# Substitutions in a minibinder against ribosomal protein bS6

The binder covers a stretch of β-sheet and its adjoining loops on bacterial small ribosomal subunit protein bS6. This surface combines aromatic and aliphatic side chains with acidic and basic ones.

Target sequence: MSEGGNLRKYELMVIHRPATAEDDVRSHIEEVNKAISDVGTLTTTDFWGKRRFAYEIEKVNEGFYSVFDFEGDNDLLDTLNRSLTLHDAVMRHKIVRMDEN

Starting binder, 84 residues: EKKFKNFREMINYIYDLIKDYIDDDKKEYLKSLKKKGEKEALASARFFLGLFLPDDKVKVSPEIMSKLEEIYRRLRRALRKLEQ

Modelled complex:
């Protein structure tokens, strides 16, 4: 099956709620890794662990940080955005386009 | 592409883009980064934007969002150079 759109480089940031068990965070990170690698190319996954914020954001001063560098098309972005929005343990996520065009 | 004379100018640019959307604690945090060494300041700015960009409660214009994403890419590029 031919690929539908242009492949672009992205960085995904995911913040999991601090009360989430670390094993559950790591399991979800592996699910994200698989979702990306199934249809795109996963370059790196960087798990920062639980981080304390320098200031309080929305009554939360810590959370688990993960950063995924990958290549994918718009269908992958839609899949990731929807999946992460619906996930109960995910407090925030953001995908940023990283190539220069 | 916006050119910055130094990392403190980059911090000032970020501040000016978002100052109306953040409280005094976050404003003081951003200002404090200008007193750090370049690598630490850029790393802290990247982390700060990582908290700000996903925040659904803050509705910045598409123009501001585009500029913030460009700055995020610039921070990533600058940090990679400093780590070589």
């Amino acid at each position: 099956m031919s690929e539908g759109g242009n492949l672009r480089k992205y960085e995904l940031m995911v913040i999991h709620r601090p009360a989430t068990a670390e094993d559950d965070v790591r399991s979800h990170i592996e699910e994200v890794n698989k979702a990306i690698s199934d249809v795109g190319t996963l370059t790196t996954t960087d798990f920062w662990g639980k981080r304390r914020f320098a200031y309080e954001i929305e009554k939360v001063n810590e959370g688990f940080y993960s950063v995924f560098d990958f290549e994918g098309d718009n269908d992958l972005l839609d899949t990731l955005n929807r999946s992460l929005t619906l996930h109960d343990a995910v407090m925030r996520h953001k995908i940023v386009r990283m190539d220069e065009n | 592409e916006k050119k910055f004379k130094n990392f403190r100018e980059m911090i000032n640019y970020i501040y000016d883009l978002i100052k109306d959307y953040i409280d005094d604690d976050k404003k003081e945090y951003l200002k404090s980064l200008k007193k750090k060494g370049e690598k630490e300041a850029l790393a802290s700015a990247r982390f700060f934007l990582g908290l700000f960009l996903p925040d659904d409660k803050v509705k910045v214009s598409p123009e501001i969002m585009s500029k913030l994403e460009e700055i995020y890419r610039r921070l990533r590029r600058a940090l990679r150079k400093l780590e070589q």

All structures and binding changes here come from computational prediction, and none is measured.

Initially, helix 2 of the binder meets target loop residues Ala54 and Tyr55. Helix 3 lies against target Trp48, Phe53, Tyr55 and Tyr65 and ends near target Arg92. Helix 4 forms salt bridges with target Glu11, Asp69 and Lys94. Each mutant derives from the incumbent, the best design so far. Residues belong to the binder unless marked as the target's.

## Aspartate in place of Lys57

Loop residue Lys57 only grazes target Glu58. Aspartate here is predicted to improve binding, and the mutant becomes the incumbent. Asp57 has no steady partner, but Arg80 gains a salt bridge to target Asp69, while some contacts with target Arg92 and His93 lapse. The benefit may be indirect or electrostatic.

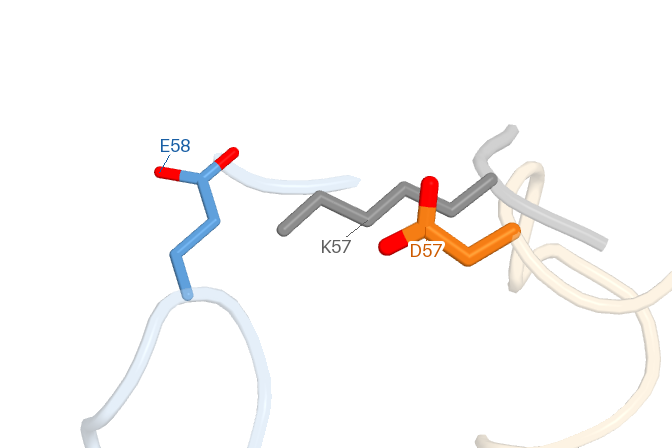
Aspartate (orange) in place of Lys57 (gray), with target Glu58 (blue). Here and below, any dashes link polar atoms that lie close in one sampled model; the text follows the consensus of the predictions, so the two can differ.

## Tyrosine in place of Arg73

Arg73 in helix 4 hydrogen-bonds to the backbone of target Arg97 and rests on target Met98. Tyrosine is predicted to impair binding severely and is dropped. No reliable binding mode emerges, perhaps because a rigid ring cannot reach the backbone as arginine does.

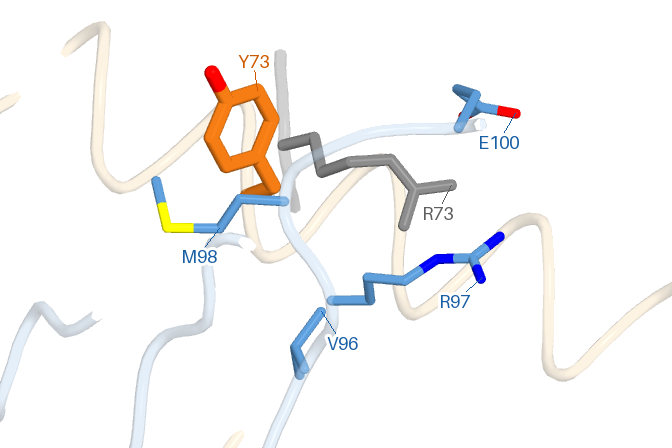
Tyrosine in place of Arg73, with target Val96, Arg97, Met98 and Glu100.

## Arginine in place of Lys26, proline in place of Leu51

Lys26 in helix 2 touches target Tyr55. Leu51 in helix 3 contacts target Phe53 and Tyr55, hydrogen-bonding to the latter through its backbone. The pair is predicted to destabilize the complex greatly, and the incumbent stands. The binder's placement becomes uncertain. Proline plausibly distorts helix 3, although its effect is not isolated.

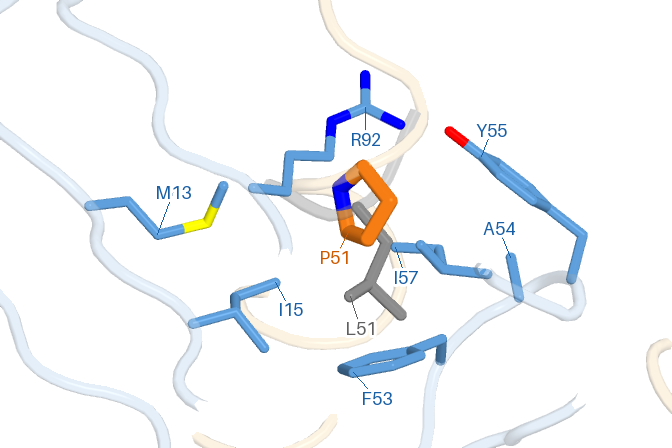
Proline in place of Leu51, with target residues including Phe53, Tyr55 and Ile57.

## Alanine in place of Pro54

Pro54 ends helix 3 against target Arg92 and Lys94. Alanine is predicted to stabilize the complex and is carried forward. The backbone of Ala54 hydrogen-bonds to target Arg92, although Arg80 loses its salt bridge. Removing the ring may let the backbone settle more favorably.

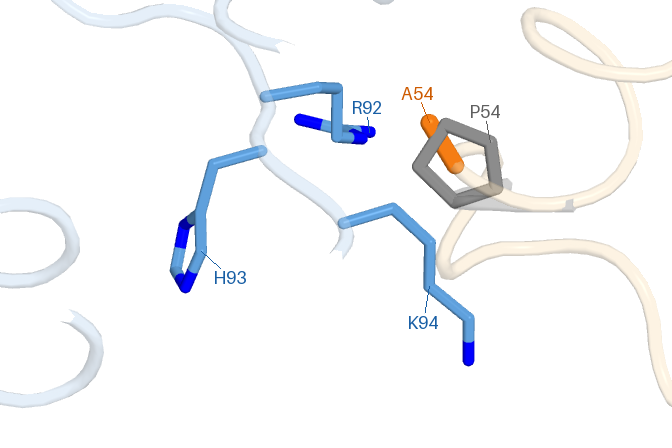
Alanine in place of Pro54, with target Arg92, His93 and Lys94.

## Isoleucine in place of Arg46

Arg46 in helix 3 pairs with target Glu11 and leans on target Trp48. With isoleucine, predicted binding is essentially unchanged, so arginine stays. Ile46 makes no lasting contact, but Glu70 reaches target Asn101, and Arg73 hydrogen-bonds to the backbone of target Glu100 and Asn101. These gains may offset the loss.

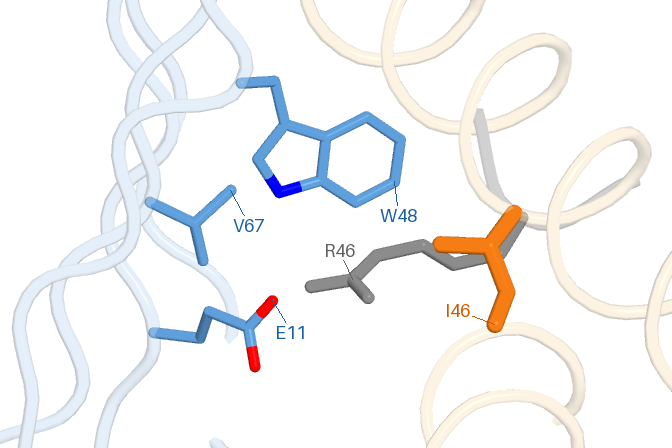
Isoleucine in place of Arg46, with target Glu11, Trp48 and Val67.

## Isoleucine in place of Leu51, lysine in place of Ala54

Leu51 lies against target Phe53 and Tyr55, and the Ala54 backbone bonds to target Arg92. Together the substitutions are predicted to impair binding sharply, and neither is kept. The mutant has no dependable docked structure. Lysine may be repelled by target Arg92 and Lys94, or isoleucine may fit poorly.

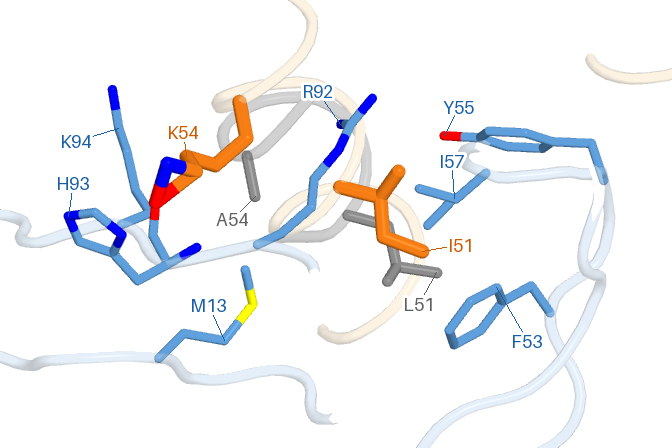
Isoleucine in place of Leu51 and lysine in place of Ala54, with target residues including Phe53, Tyr55, Arg92 and Lys94.

## Lysine in place of Leu51

Lysine alone replaces the leucine that touches target Phe53 and Tyr55. A large destabilization is predicted, and the incumbent remains. Lys51 contacts target Phe53 and Tyr65 and forms a salt bridge with target Glu56, while Tyr29 and Tyr72 lose packing on target Ala54 and Met13, respectively. The bridge probably cannot repay the cost of placing a charge among aromatic rings.

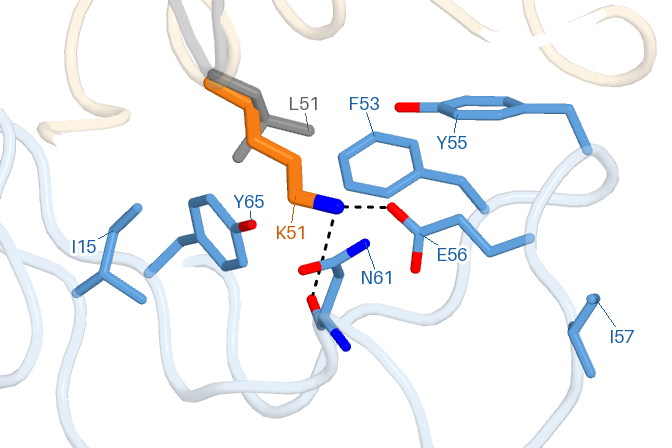
Lysine in place of Leu51, with target residues including Phe53, Glu56 and Tyr65.

## Glutamate in place of Ser44, valine in place of Leu51

In helix 3, Ser44 has no steady target contact, whereas Leu51 meets target Phe53 and Tyr55. This mutant is predicted to improve binding and takes over as incumbent. Val51 keeps both contacts and adds target Ile15 and Ile57, and Asp55 gains a salt bridge to target Arg92. Compact valine may suit this hydrophobic patch, though Glu44, still without a partner, could also contribute.

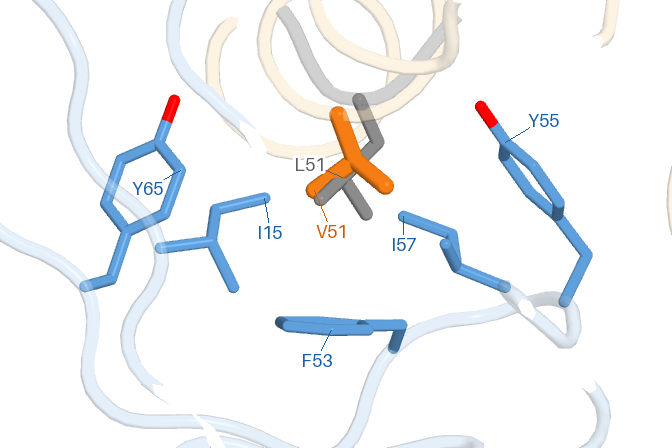
Valine in place of Leu51, with target Ile15, Phe53, Tyr55, Ile57 and Tyr65.

## Isoleucine in place of Phe47

Phe47 in helix 3 nestles among target Trp48, Arg51, Phe53 and Tyr65. Isoleucine is predicted to destabilize the complex and is set aside. It touches the same residues, but Arg46 and Asp55 lose contacts. A flat ring likely fills this aromatic site better.

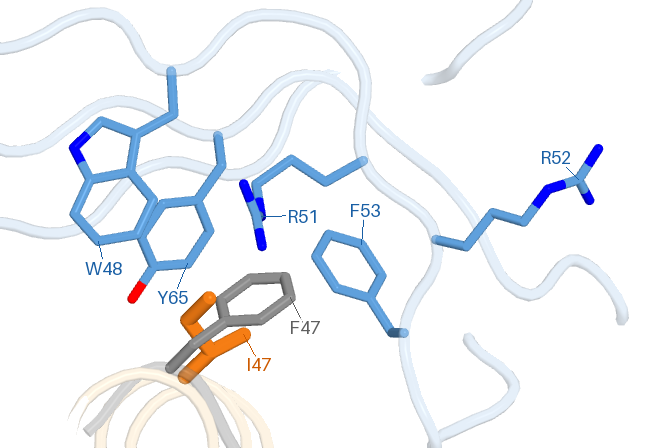
Isoleucine in place of Phe47, with target Trp48, Arg51, Arg52, Phe53 and Tyr65.

## Lysine in place of Arg46, glutamate in place of Met65

Arg46 engages target Glu11 and Trp48, while Met65 in helix 4 brushes target Lys94. The prediction is impaired binding, so neither substitution is retained. Lys46 keeps the bridge to target Glu11, and Glu65 adds one to target Lys94. However, Lys46 leaves target Trp48 and both Phe47 and Val51 lose packing, which may outweigh the added charge pair.

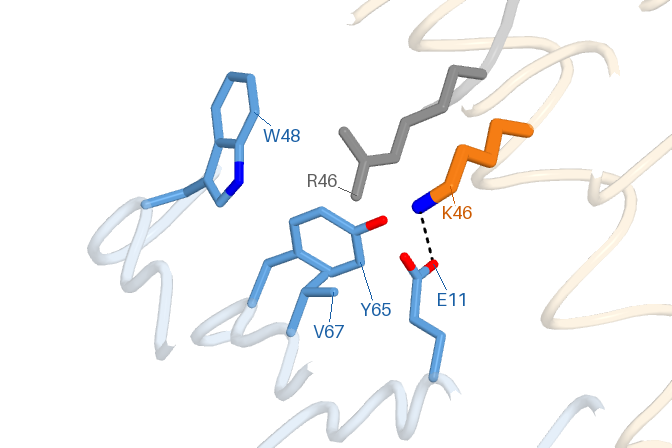
Lysine in place of Arg46, with target Glu11, Trp48, Tyr65 and Val67.

## Leucine in place of Lys39, lysine in place of Arg76

Lys39 in helix 3 has no steady partner. Arg76 in helix 4 bridges target Glu11 and Asp69 and touches target Met98. The mutant is predicted to impair binding greatly and is discarded. Lys76 keeps those partners, yet Glu70 and Arg73 lose contacts at the target's C-terminus. Arginine's geometry may position helix 4, though an effect of Leu39 cannot be excluded.

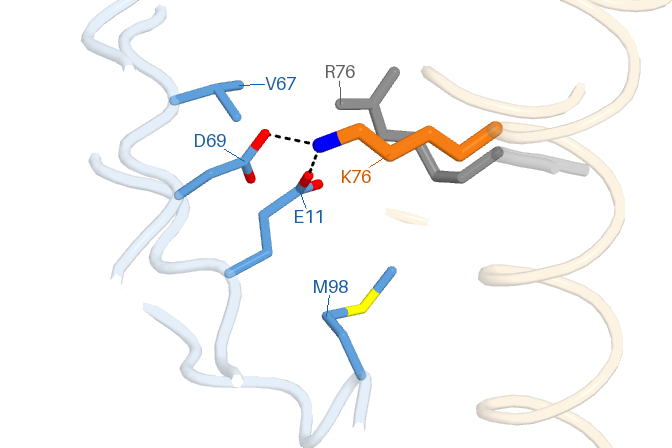
Lysine in place of Arg76, with target Glu11, Val67, Asp69 and Met98.

## Phenylalanine in place of Lys26

Lys26 rests on target Tyr55. Phenylalanine is predicted to destabilize the complex, leaving the incumbent in place. The ring touches both target Ala54 and Tyr55, so the contacts do not explain the decline. Its bulk may be awkward beside this loop.

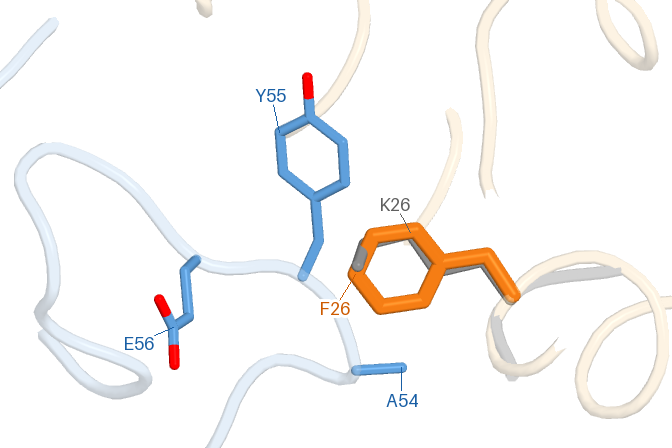
Phenylalanine in place of Lys26, with target Ala54, Tyr55 and Glu56.

## Serine in place of Ala43

Ala43 in helix 3 makes no persistent target contact. Serine is predicted to leave binding much as it is and is not adopted. It also finds no partner, consistent with a position outside the interface.

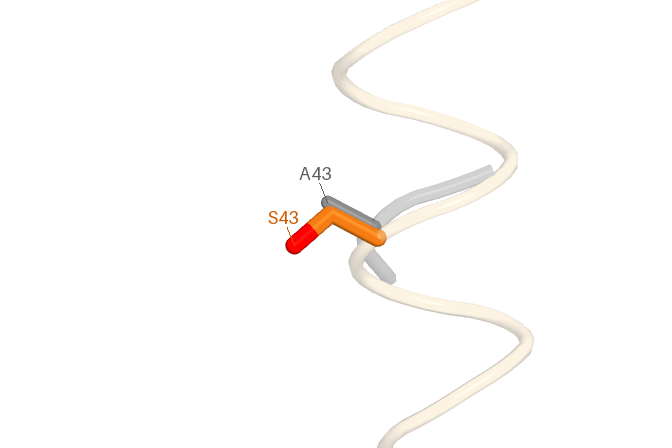
Serine in place of Ala43, with no target residue near enough to show.

## Tyrosine in place of Leu53

Leu53, late in helix 3, lies against target Lys94. Tyrosine is predicted to destabilize the complex strongly, so leucine stays. Tyr53 reaches target Val96 as well, but Arg46, Asp55 and Asp56 lose packing on target Trp48, Tyr55 and Arg92, respectively. The larger side chain may displace the helix and the following loop.

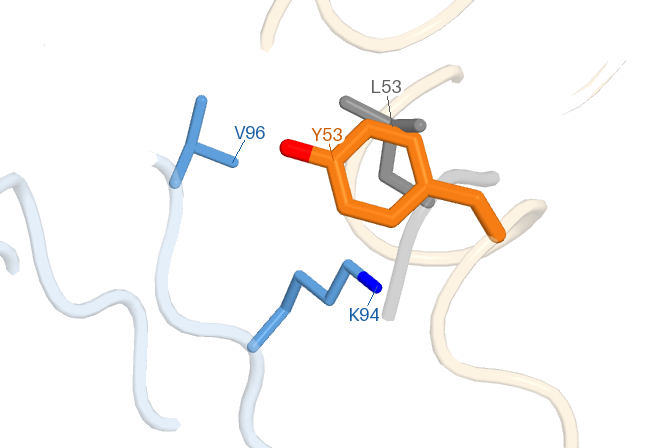
Tyrosine in place of Leu53, with target Lys94 and Val96.

## Aspartate in place of Glu69

Glu69 in helix 4 forms a salt bridge with target Lys94 and touches target Val96. Shortening it to aspartate is predicted to impair binding, and the incumbent holds. The packing survives but the bridge does not, suggesting that the carboxylate needs glutamate's reach.

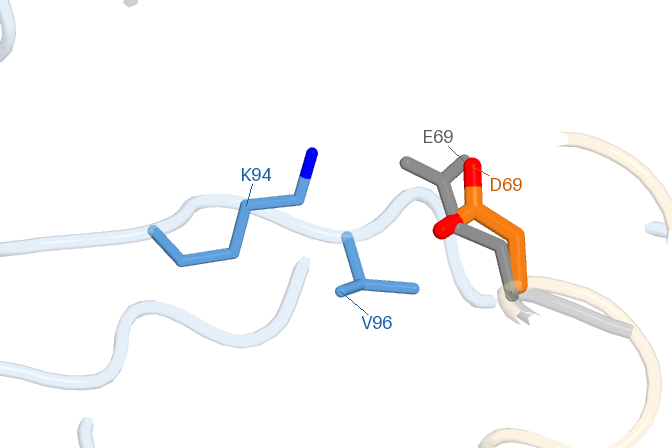
Aspartate in place of Glu69, with target Lys94 and Val96.

## Alanine in place of Tyr29, histidine in place of Arg76

Tyr29 in helix 2 covers target Ala54, and Arg76 engages target Glu11, Asp69 and Met98. The combination is predicted to destabilize the complex and is not kept. Ala29 scarcely reaches target Ala54. His76 hydrogen-bonds to target Glu11 and touches target Met98 but forms no salt bridge. Either loss could be responsible.

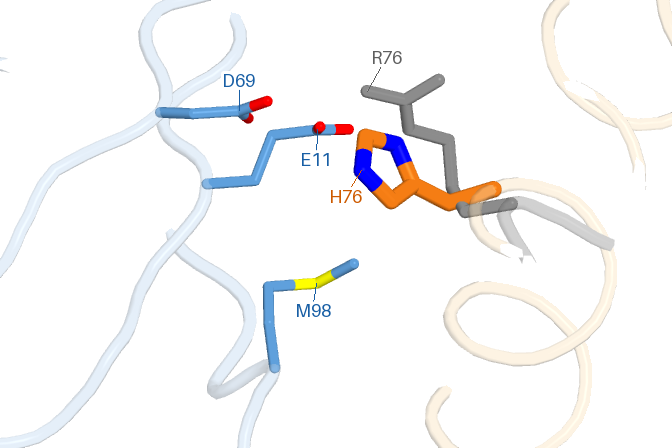
Histidine in place of Arg76, with target Glu11, Asp69 and Met98.

## Proline in place of Asp23, alanine in place of Lys26

Loop residue Asp23 lacks a steady contact, while Lys26 touches target Tyr55. Binding is predicted to improve, and both substitutions enter the incumbent. Pro23, Ala26 and neighboring Ile22 gather on target Tyr55, from which Val51 and Asp55 withdraw, and Ala26 also meets target Ala54. Compact nonpolar residues may let this segment approach more closely, though neither substitution can be credited alone.

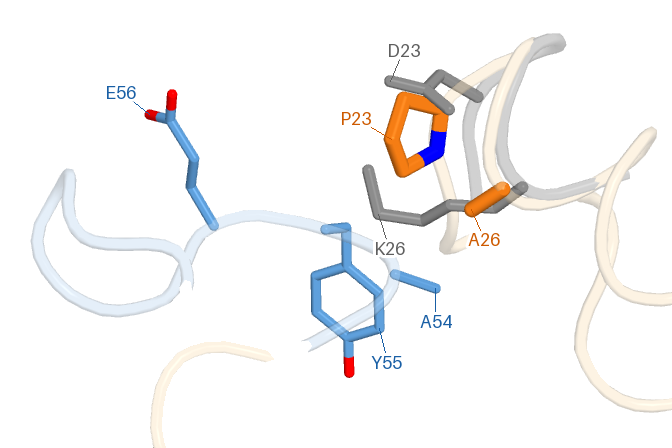
Proline in place of Asp23 and alanine in place of Lys26, with target Ala54, Tyr55 and Glu56.

## Leucine in place of Phe52, arginine in place of Glu70

Phe52 in helix 3 skims target Tyr55, and Glu70 in helix 4 contacts target Asn101. No appreciable change in binding is predicted, and the incumbent is retained. Leu52 settles on target Tyr55 as Ile22 and Phe48 leave it, while Arg70 still touches target Asn101. The packing changes seem to cancel.

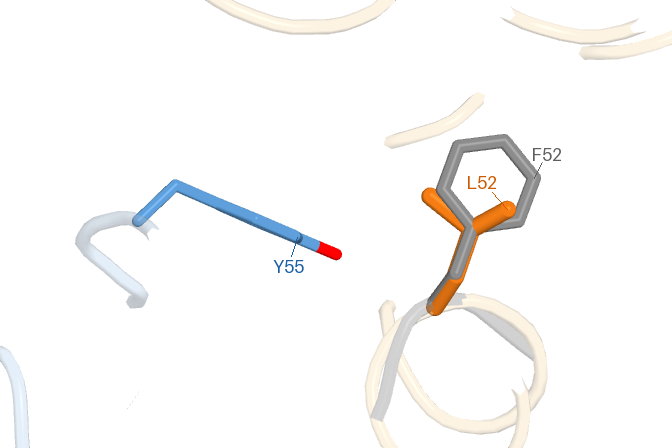
Leucine in place of Phe52, with target Tyr55.

## Glycine in place of Ala54, tyrosine in place of Asp57

In the incumbent, Ala54 lightly touches target Ile15, Arg92, His93 and Lys94, and Asp57 now forms a salt bridge with target Arg92. The pair is predicted to impair binding and is rejected. The Gly54 backbone hydrogen-bonds to target Arg92, but Tyr57 has no stable contact. The lost bridge or glycine's flexibility may account for the result.

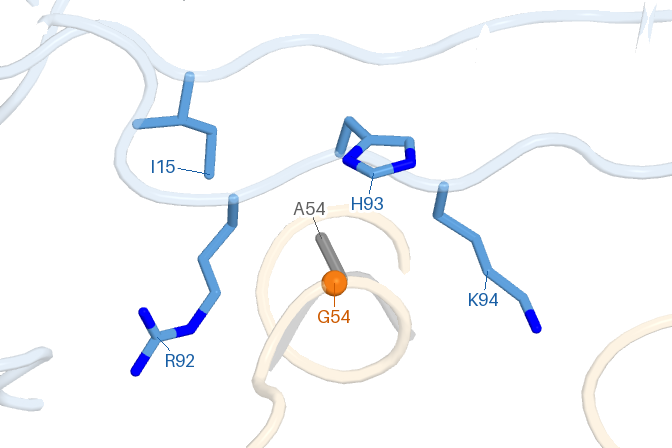
Glycine in place of Ala54, with target Ile15, Arg92, His93 and Lys94.

## The final design and the preferences of bS6

The best design carries Pro23, Ala26, Glu44, Val51, Ala54 and Asp57, and is predicted to bind far better than the starting binder, with a confidently modelled interface.

Final sequence: EKKFKNFREMINYIYDLIKDYIPDDAKEYLKSLKKKGEKEALAEARFFLGVFLADDDVKVSPEIMSKLEEIYRRLRRALRKLEQ

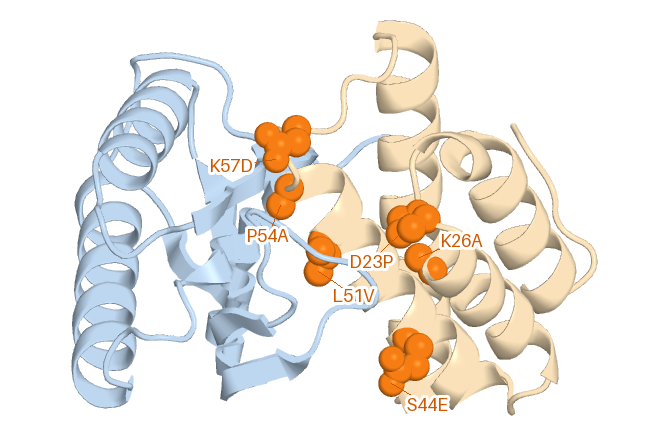
The final complex, with the target pale blue, the binder pale orange and side chains that differ from the start as orange spheres.

On the target's aromatic patch, the predictions favor well-fitted nonpolar side chains: phenylalanine at binder position 47 and valine at 51, the latter tested together with Glu44. Beside target Ala54 and Tyr55, they favor the compact pair Pro23 and Ala26.

Near target Arg92 and Lys94, they favor leucine at 53, alanine at 54, an acidic loop from 55 to 57, and the full length of glutamate at 69. Further along helix 4, arginine is preferred at 73, for the target's C-terminal backbone, and apparently at 76, for target Glu11 and Asp69, although both replacements there accompany other substitutions. Tyr72 also contacts target Glu11, Met13 and Met98 but is never varied. The salt bridge from Arg46 appears dispensable.

The predictions argue against lysine or, probably, proline at 51, bulky rings at 26, 53 and 73, and smaller side chains at 47 and 69. An added contact or salt bridge is not enough to improve predicted binding, particularly when packing elsewhere is lost.